User: The target is a DUF4136 domain-containing protein from a Paracoccaceae bacterium.

Target sequence: MKLYFEMWKPLLILTFFFFTGCSISDYPSTITPAQPIGDFKLGHLVVKAEAAQKGFFSRNASKTVLEETLKKKLSKSLVNQNGEHFFHISVVVSGYVLAQPGIPILLSPKSVLILDVFLFDDQTQKKVFEKPTRFTIFESFSTDTLLGTGLTLTAEEQLDDLTTIAVYKISNWLVKNKEVFNKKL

Starting minibinder: MEDLFEKKLSDMLKAYAKKLKKKMKNVEEKAKTPASFVKAFDKLDLSELYKDFDKLLEKLMKEEKKEKKK

This is the structural model for those sequences.
């Protein structure tokens, strides 16, 4: 019975499921306003990338560009939230890998962005969660990157992709936790 | 004009980030792939770092309460 299942699994994985797009690259390519978060309005937004760790074979990213880009994009995503209750958001860029071009057929993600996100309630003057929330953001996967058209993706383009996905995930996380924000005025 | 609260929060995050960077030094040397980098990063013991952050946050909260009461 074990030999049965082990032999069958590698065949199924190999055959043709890596390109269906069923769960790959479902993230937006542009910044869209977040879904309603309840009684929420963005207060202070602080982004720090000065201590970001670069992966071993990573290209360099401008820490200033990381800070400015994440701040702009997250502000834009939350601009439509007009609650009366202010929350402060802090984002620490903990690490990144911007993969070198020229290896288009590897099956693993080549670029990653790691963030620690702090959420602070202005009314109670307390952090909302005991620990910062970690976001591990992998690059999107598209037919352009699969067919080698992404061989020349610049570090800037990789960073743009990663930061857009990051803001989408942070915004969705706020939406999913909106019961925390609606608990009481 | 800079908000005093935002400036103090920024300073706390700089302290957090510096300590995180110190803990990450050995991760970079040992992690040769994006996947191994993520795994090694996630295995770090950050409990002391979180305690240090909480101490600074508690001080910030006391100062903010005093200023709001006036």
């Amino acid at each position: 019975m074990k030999l049965y299942f082990e032999m069958w699994k590698p065949l199924l994985i190999l055959t043709f499921f890596f390109f269906t797009g069923c769960s790959i690259s479902d993230y937006p390519s542009t910044i869209t306003p977040a879904q309603p978060i309840g009684d929420f309005k963005l207060g202070h937004l602080v982004v720090k990338a000065e201590a970001a760790q670069k992966g071993f074979f990573s290209r360099n990213a401008s820490k200033t560009v990381l800070e400015e880009t994440l701040k702009k994009k997250l502000s834009k995503s939350l601009v439509n939230q007009n609650g009366e209750h202010f929350f402060h958001i802090s984002v620490v860029v903990s690490g990144y890998v911007l993969a070198q071009p020229g290896i288009p057929i590897l099956l693993s993600p080549k670029s990653v962005l790691i963030l620690d996100v702090f959420l602070f309630d202005d009314q109670t003057q307390k952090k909302v969660f005991e620990k910062p929330t970690r976001f591990t953001i992998f690059e999107s996967f598209s037919t352009d990157t699969l067919l080698g058209t992404g061989l020349t993706l610049t570090a800037e383009e990789q960073l743009d992709d990663l930061t857009t996905i990051a803001v989408y995930k942070i915004s969705n996380w706020l939406v999913k936790n909106k019961e925390v924000f609606n608990k009481k005025l | 004009m800079e908000d005093l609260f935002e400036k103090k929060l920024s300073d706390m995050l700089k302290a957090y980030a510096k300590k995180l960077k110190k803990k990450m030094k050995n991760v970079e040397e040992k992690a040769k792939t994006p996947a191994s980098f993520v795994k090694a990063f996630d295995k770090l013991d950050l409990s002391e770092l979180y305690k240090d952050f909480d101490k600074l946050l508690e001080k910030l909260m006391k100062e903010e309460k005093k200023e709001k009461k006036k």

All structures and outcomes here are computational predictions, not measurements.

What does Y16V do in the binder's first helix?

Advisor: It is predicted to bind far worse. Y16 lies against V92 and F118 on the target's strands and hydrogen-bonds to its D116. Valine keeps no steady contact, probably because it lacks both the reach and the hydroxyl.

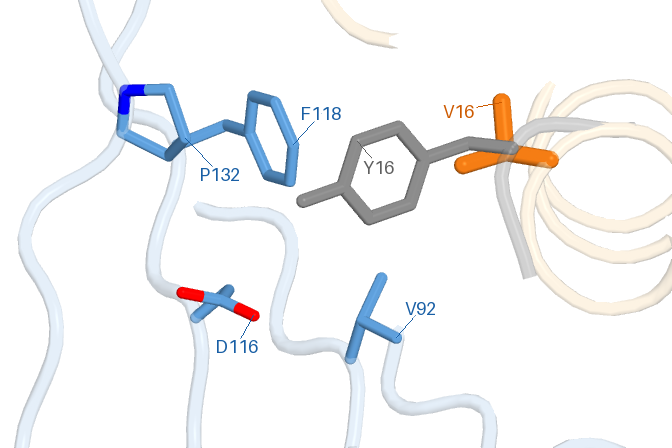
Y16V near the target's V92, D116 and F118, with the old side chain gray, the new one orange and target residues blue. The close-ups each come from a single predicted structure, whose polar contacts are dashed; only those that persist from model to model count as bonds in the text.

User: What about E6N+Y16L+F41W?

Advisor: This scores far below the starting design. No reliable binding arrangement emerges, so contacts cannot explain it. Losing Y16 again is a plausible cause, but the mutations also remove E6's hydrogen bond to the target's H44 and enlarge F41 in helix 2.

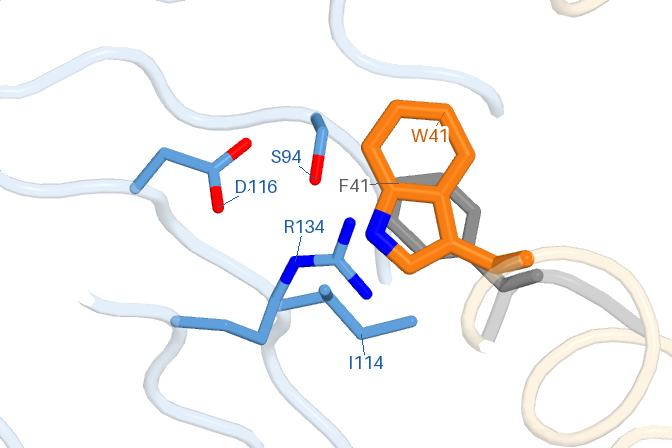
F41W with the target's S94, I114, D116 and R134.

User: And S10G+F41A+L57A?

Advisor: The combination is predicted to be tolerated, leaving the starting design as the current lead. G10 loses serine's hydrogen bond to the target's K48. A41 trades the ring's contacts with target S94, I114 and R134 for a backbone hydrogen bond to R134, while A57, in helix 3, still meets target F120. None of the original side chains seems indispensable.

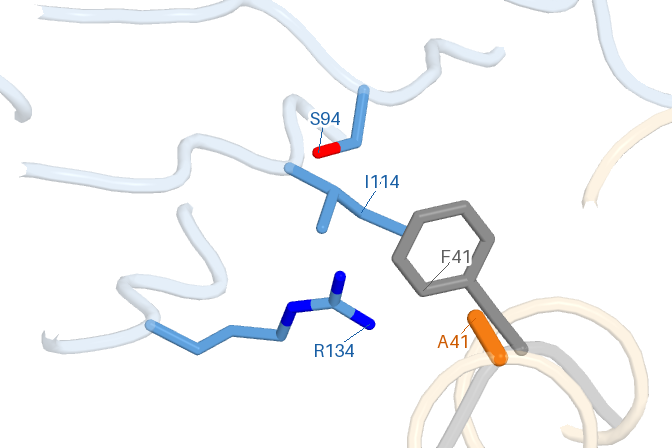
F41A with the target's S94, I114 and R134.

User: How does A17L+K21V+M24S fare along helix 1?

Advisor: It is a much poorer predicted binder. L17 gains contact with the target's K48, A51 and V92, and V21 stays beside its A51, but S24 loses methionine's hold on target Q53. The binder's L13 also leaves target F118, so extra bulk at 17 may unseat the helix, though no mutation is isolated.

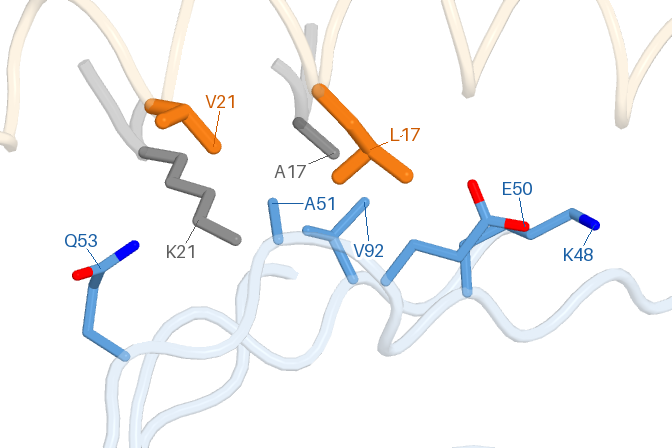
A17L and K21V with the target's K48, A51, Q53 and V92.

User: Next round, L13Q+E28Q+E64Y?

Advisor: Together they are predicted to be damaging. L13 nestles among the target's V46, K48, S90, V92 and F118. Glutamine hydrogen-bonds to S90 and the K48 backbone but gives up V46 and F118, perhaps a poor exchange on a largely nonpolar patch. Q28 bonds to the target's K54 backbone, and Y64 only grazes the surface.

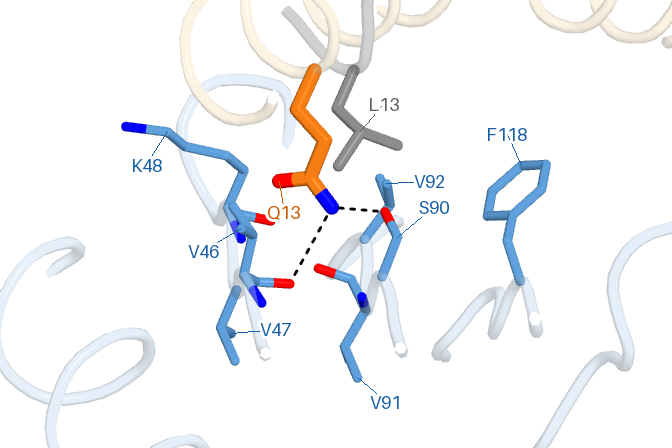
L13Q with the target's V46, K48, S90, V92 and F118.

User: What happens with L20V?

Advisor: It is predicted to bind better and becomes the current lead. L20 rests against the target's S94, which valine merely brushes. The contacts don't explain the gain, though a shorter side chain might let helix 1 settle more comfortably.

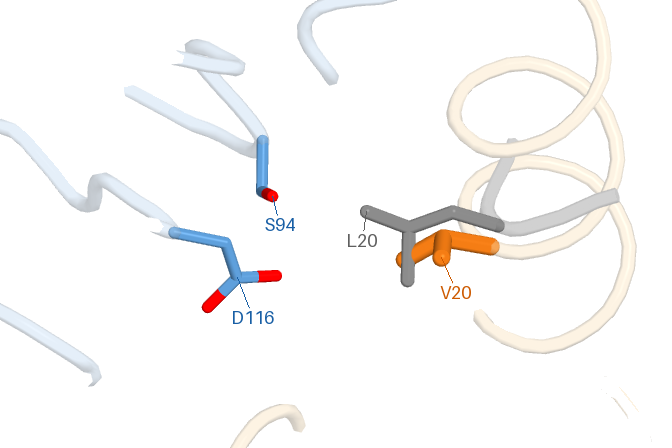
L20V with the target's S94 and D116.

User: What does P34T+F41A+M61L do on that background?

Advisor: It scores level with the current lead and is not kept. In helix 2, T34 replaces proline's contact with the target's S108 with a hydrogen bond to its K110 backbone and contact with V112. A41 sheds most of the ring's contacts, and L61 still meets target Q125. Gains and losses may cancel.

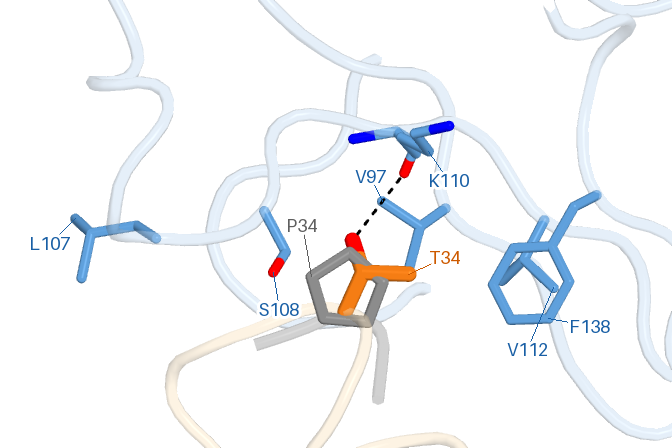
P34T with the target's S108, K110 and V112.

User: And L9N+K21S+K32L?

Advisor: Predicted binding is far worse. N9 exchanges leucine's nonpolar contacts with the target's V46 and F120 for a hydrogen bond to its S90. S21 bonds to target Q53 but leaves A51, while L32, in the binder's loop, keeps target F56. The new bonds may not repay the lost packing.

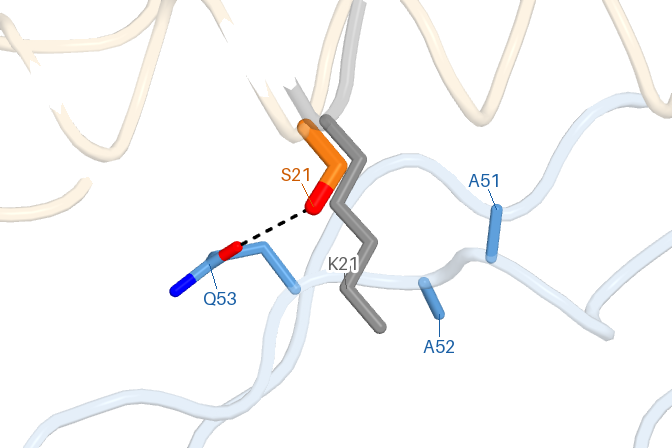
K21S with the target's A51, A52 and Q53.

User: What about L13Q alone?

Advisor: It scores far below the current lead, so this mutation is enough to do harm. Glutamine hydrogen-bonds to the target's S90 and the backbone of V46 and V91, yet again loses F118. Burying a polar amide here probably costs more than those bonds return.

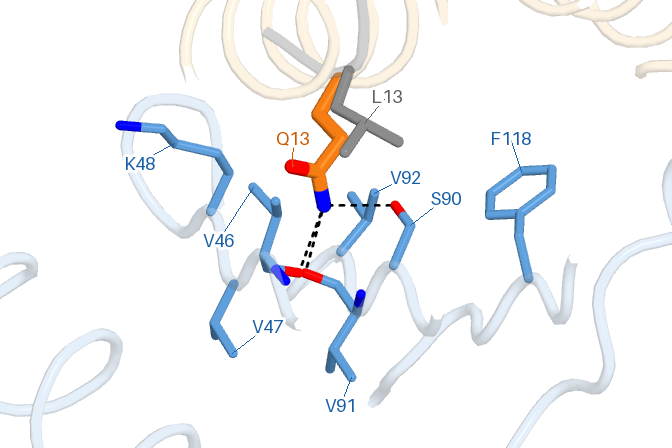
L13Q with the target's V46, S90, V91 and F118.

User: How about E2A+L13F+K25V?

Advisor: That design is a poorer predicted binder. F13 keeps the target's S90, V92 and F118 and reaches F120, but loses V46 and K48. Positions 2 and 25 have little or no contact either way, which suggests that shape matters at 13 as well as hydrophobicity.

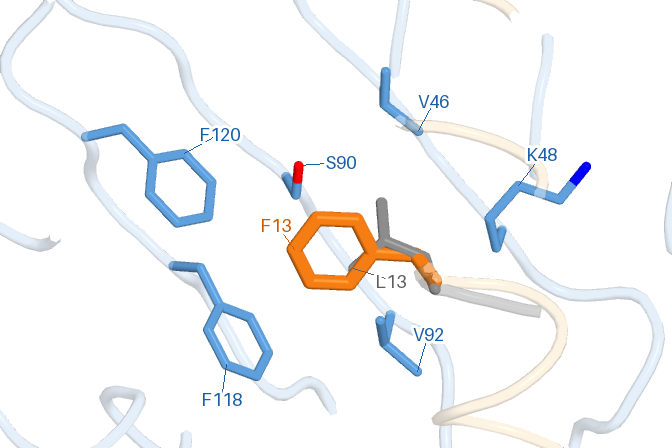
L13F with the target's V46, K48, V92, F118 and F120.

User: What comes of K14L+A17G+P34S?

Advisor: The set is predicted to be advantageous and joins L20V in the current lead. L14 removes a positive charge beside the target's K48 and lies against its E50. S34 hydrogen-bonds to the target's K110 backbone, while G17, like alanine, hardly meets the surface. Relieving repulsion may help, especially since T34 makes the same bond without a net gain, but the credit cannot be separated.

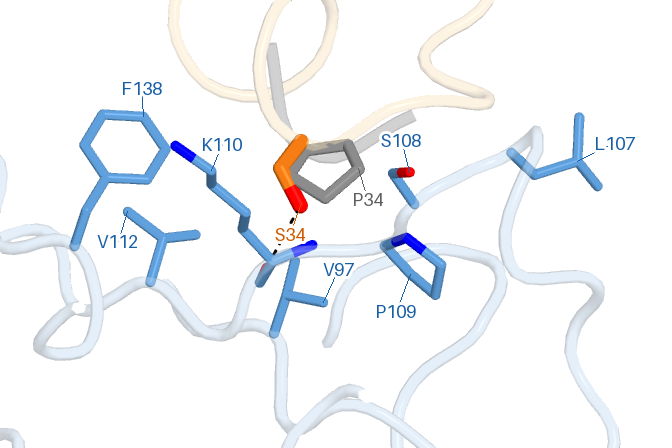
P34S with the target's S108, K110 and V112.

User: And Y16W+V38Y+L57F?

Advisor: It is predicted to bind worse. W16 retains the target's V92 and F118 and adds P132, but loses the hydrogen bond to D116. Y38 additionally reaches target F138, and F57 reaches target K126. Larger rings bring no net benefit, and the missing bond at 16 is a possible reason.

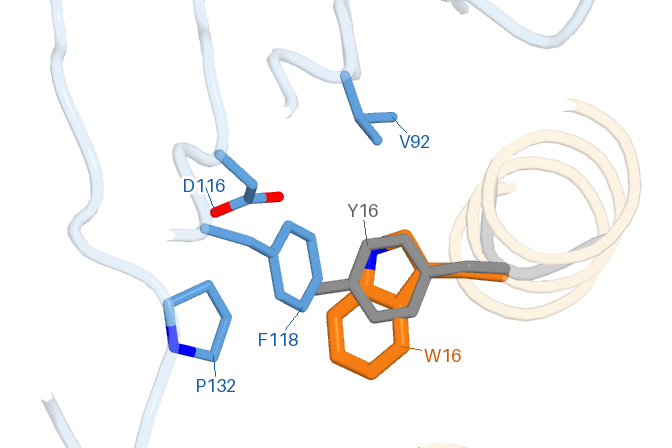
Y16W with the target's V92, D116, F118 and P132.

User: What does D11E change?

Advisor: It is predicted to be neutral, and the current lead stands. Neither side chain at this helix 1 position steadily touches the target, and the charge stays the same.

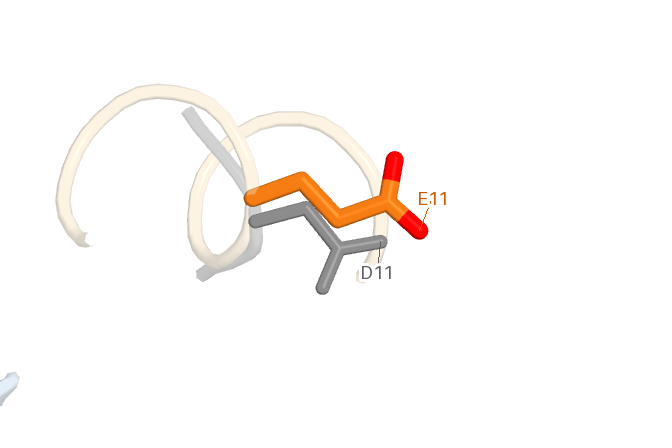
D11E, with no target residue close enough to be drawn.

User: How does N26K+F37Q+M61L do?

Advisor: It scores below the current lead. F37, in helix 2, spans the target's Q53 to G55 loop and strand residues G95 to V97 and I114. Glutamine stays by the loop, bonding to the F56 backbone, but loses the strands. That is the likeliest cause, since position 26 makes no steady contact and M61L appears in an earlier tolerated set.

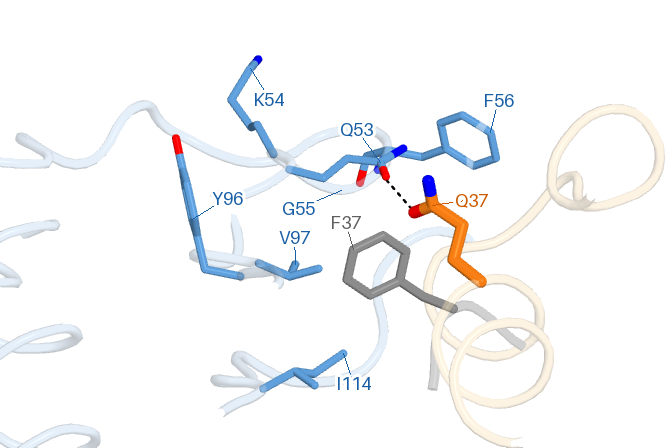
F37Q with the target's Q53, G55, F56, V97 and I114.

User: And L9R+K32R+L57R?

Advisor: This is a better predicted binder and becomes the current lead. R9 keeps the target's V46 and hydrogen-bonds to its H44, which the binder's F5 and E6 release. R32 and R57 preserve contacts with target F56 and F120, respectively. Arginine's long stem can probably stand in for leucine while its tip makes polar contacts, though the mutations are not tested separately.

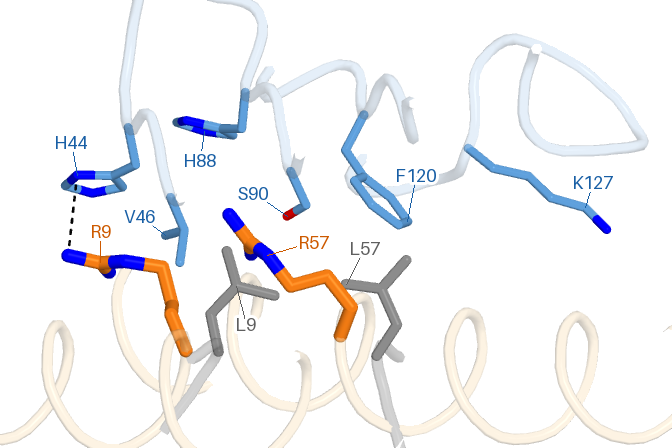
L9R and L57R with the target's H44, V46 and F120.

User: Which design is best overall?

Advisor: The current lead, carrying L9R+K14L+A17G+L20V+K32R+P34S+L57R, which is predicted to bind far better than the start and has a confidently modelled interface.

Final sequence: MEDLFEKKRSDMLLAYGKKVKKKMKNVEEKARTSASFVKAFDKLDLSELYKDFDKLREKLMKEEKKEKKK

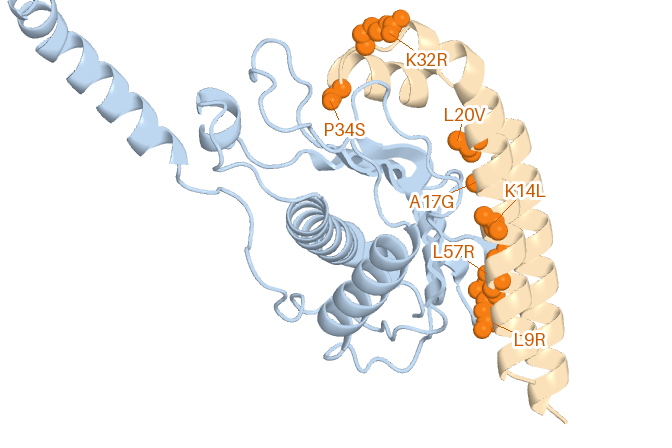
The final complex, with the target pale blue, the binder pale orange and side chains that differ from the start as orange spheres.

User: What does this target want from a binder?

Advisor: The predictions favor a well-fitted cover for its strands. The clearest needs are leucine at binder position 13, against target V46, V92 and F118, and tyrosine at 16, combining ring contact with a hydrogen bond to target D116. Phenylalanine at 37 probably anchors helix 2, whereas the ring at 41 appears more expendable.

Valine is preferred to leucine at 20. Evidence from combined mutations also favors a small residue at 17, an uncharged one at 14 near target K48, serine at 34 by target K110, and arginine at 9, 32 and 57.

The predictions argue against trading nonpolar contact for hydrogen bonds at 13, and probably at 9 and 37. They also discourage shortening Y16 or crowding 13 and 16 with larger rings.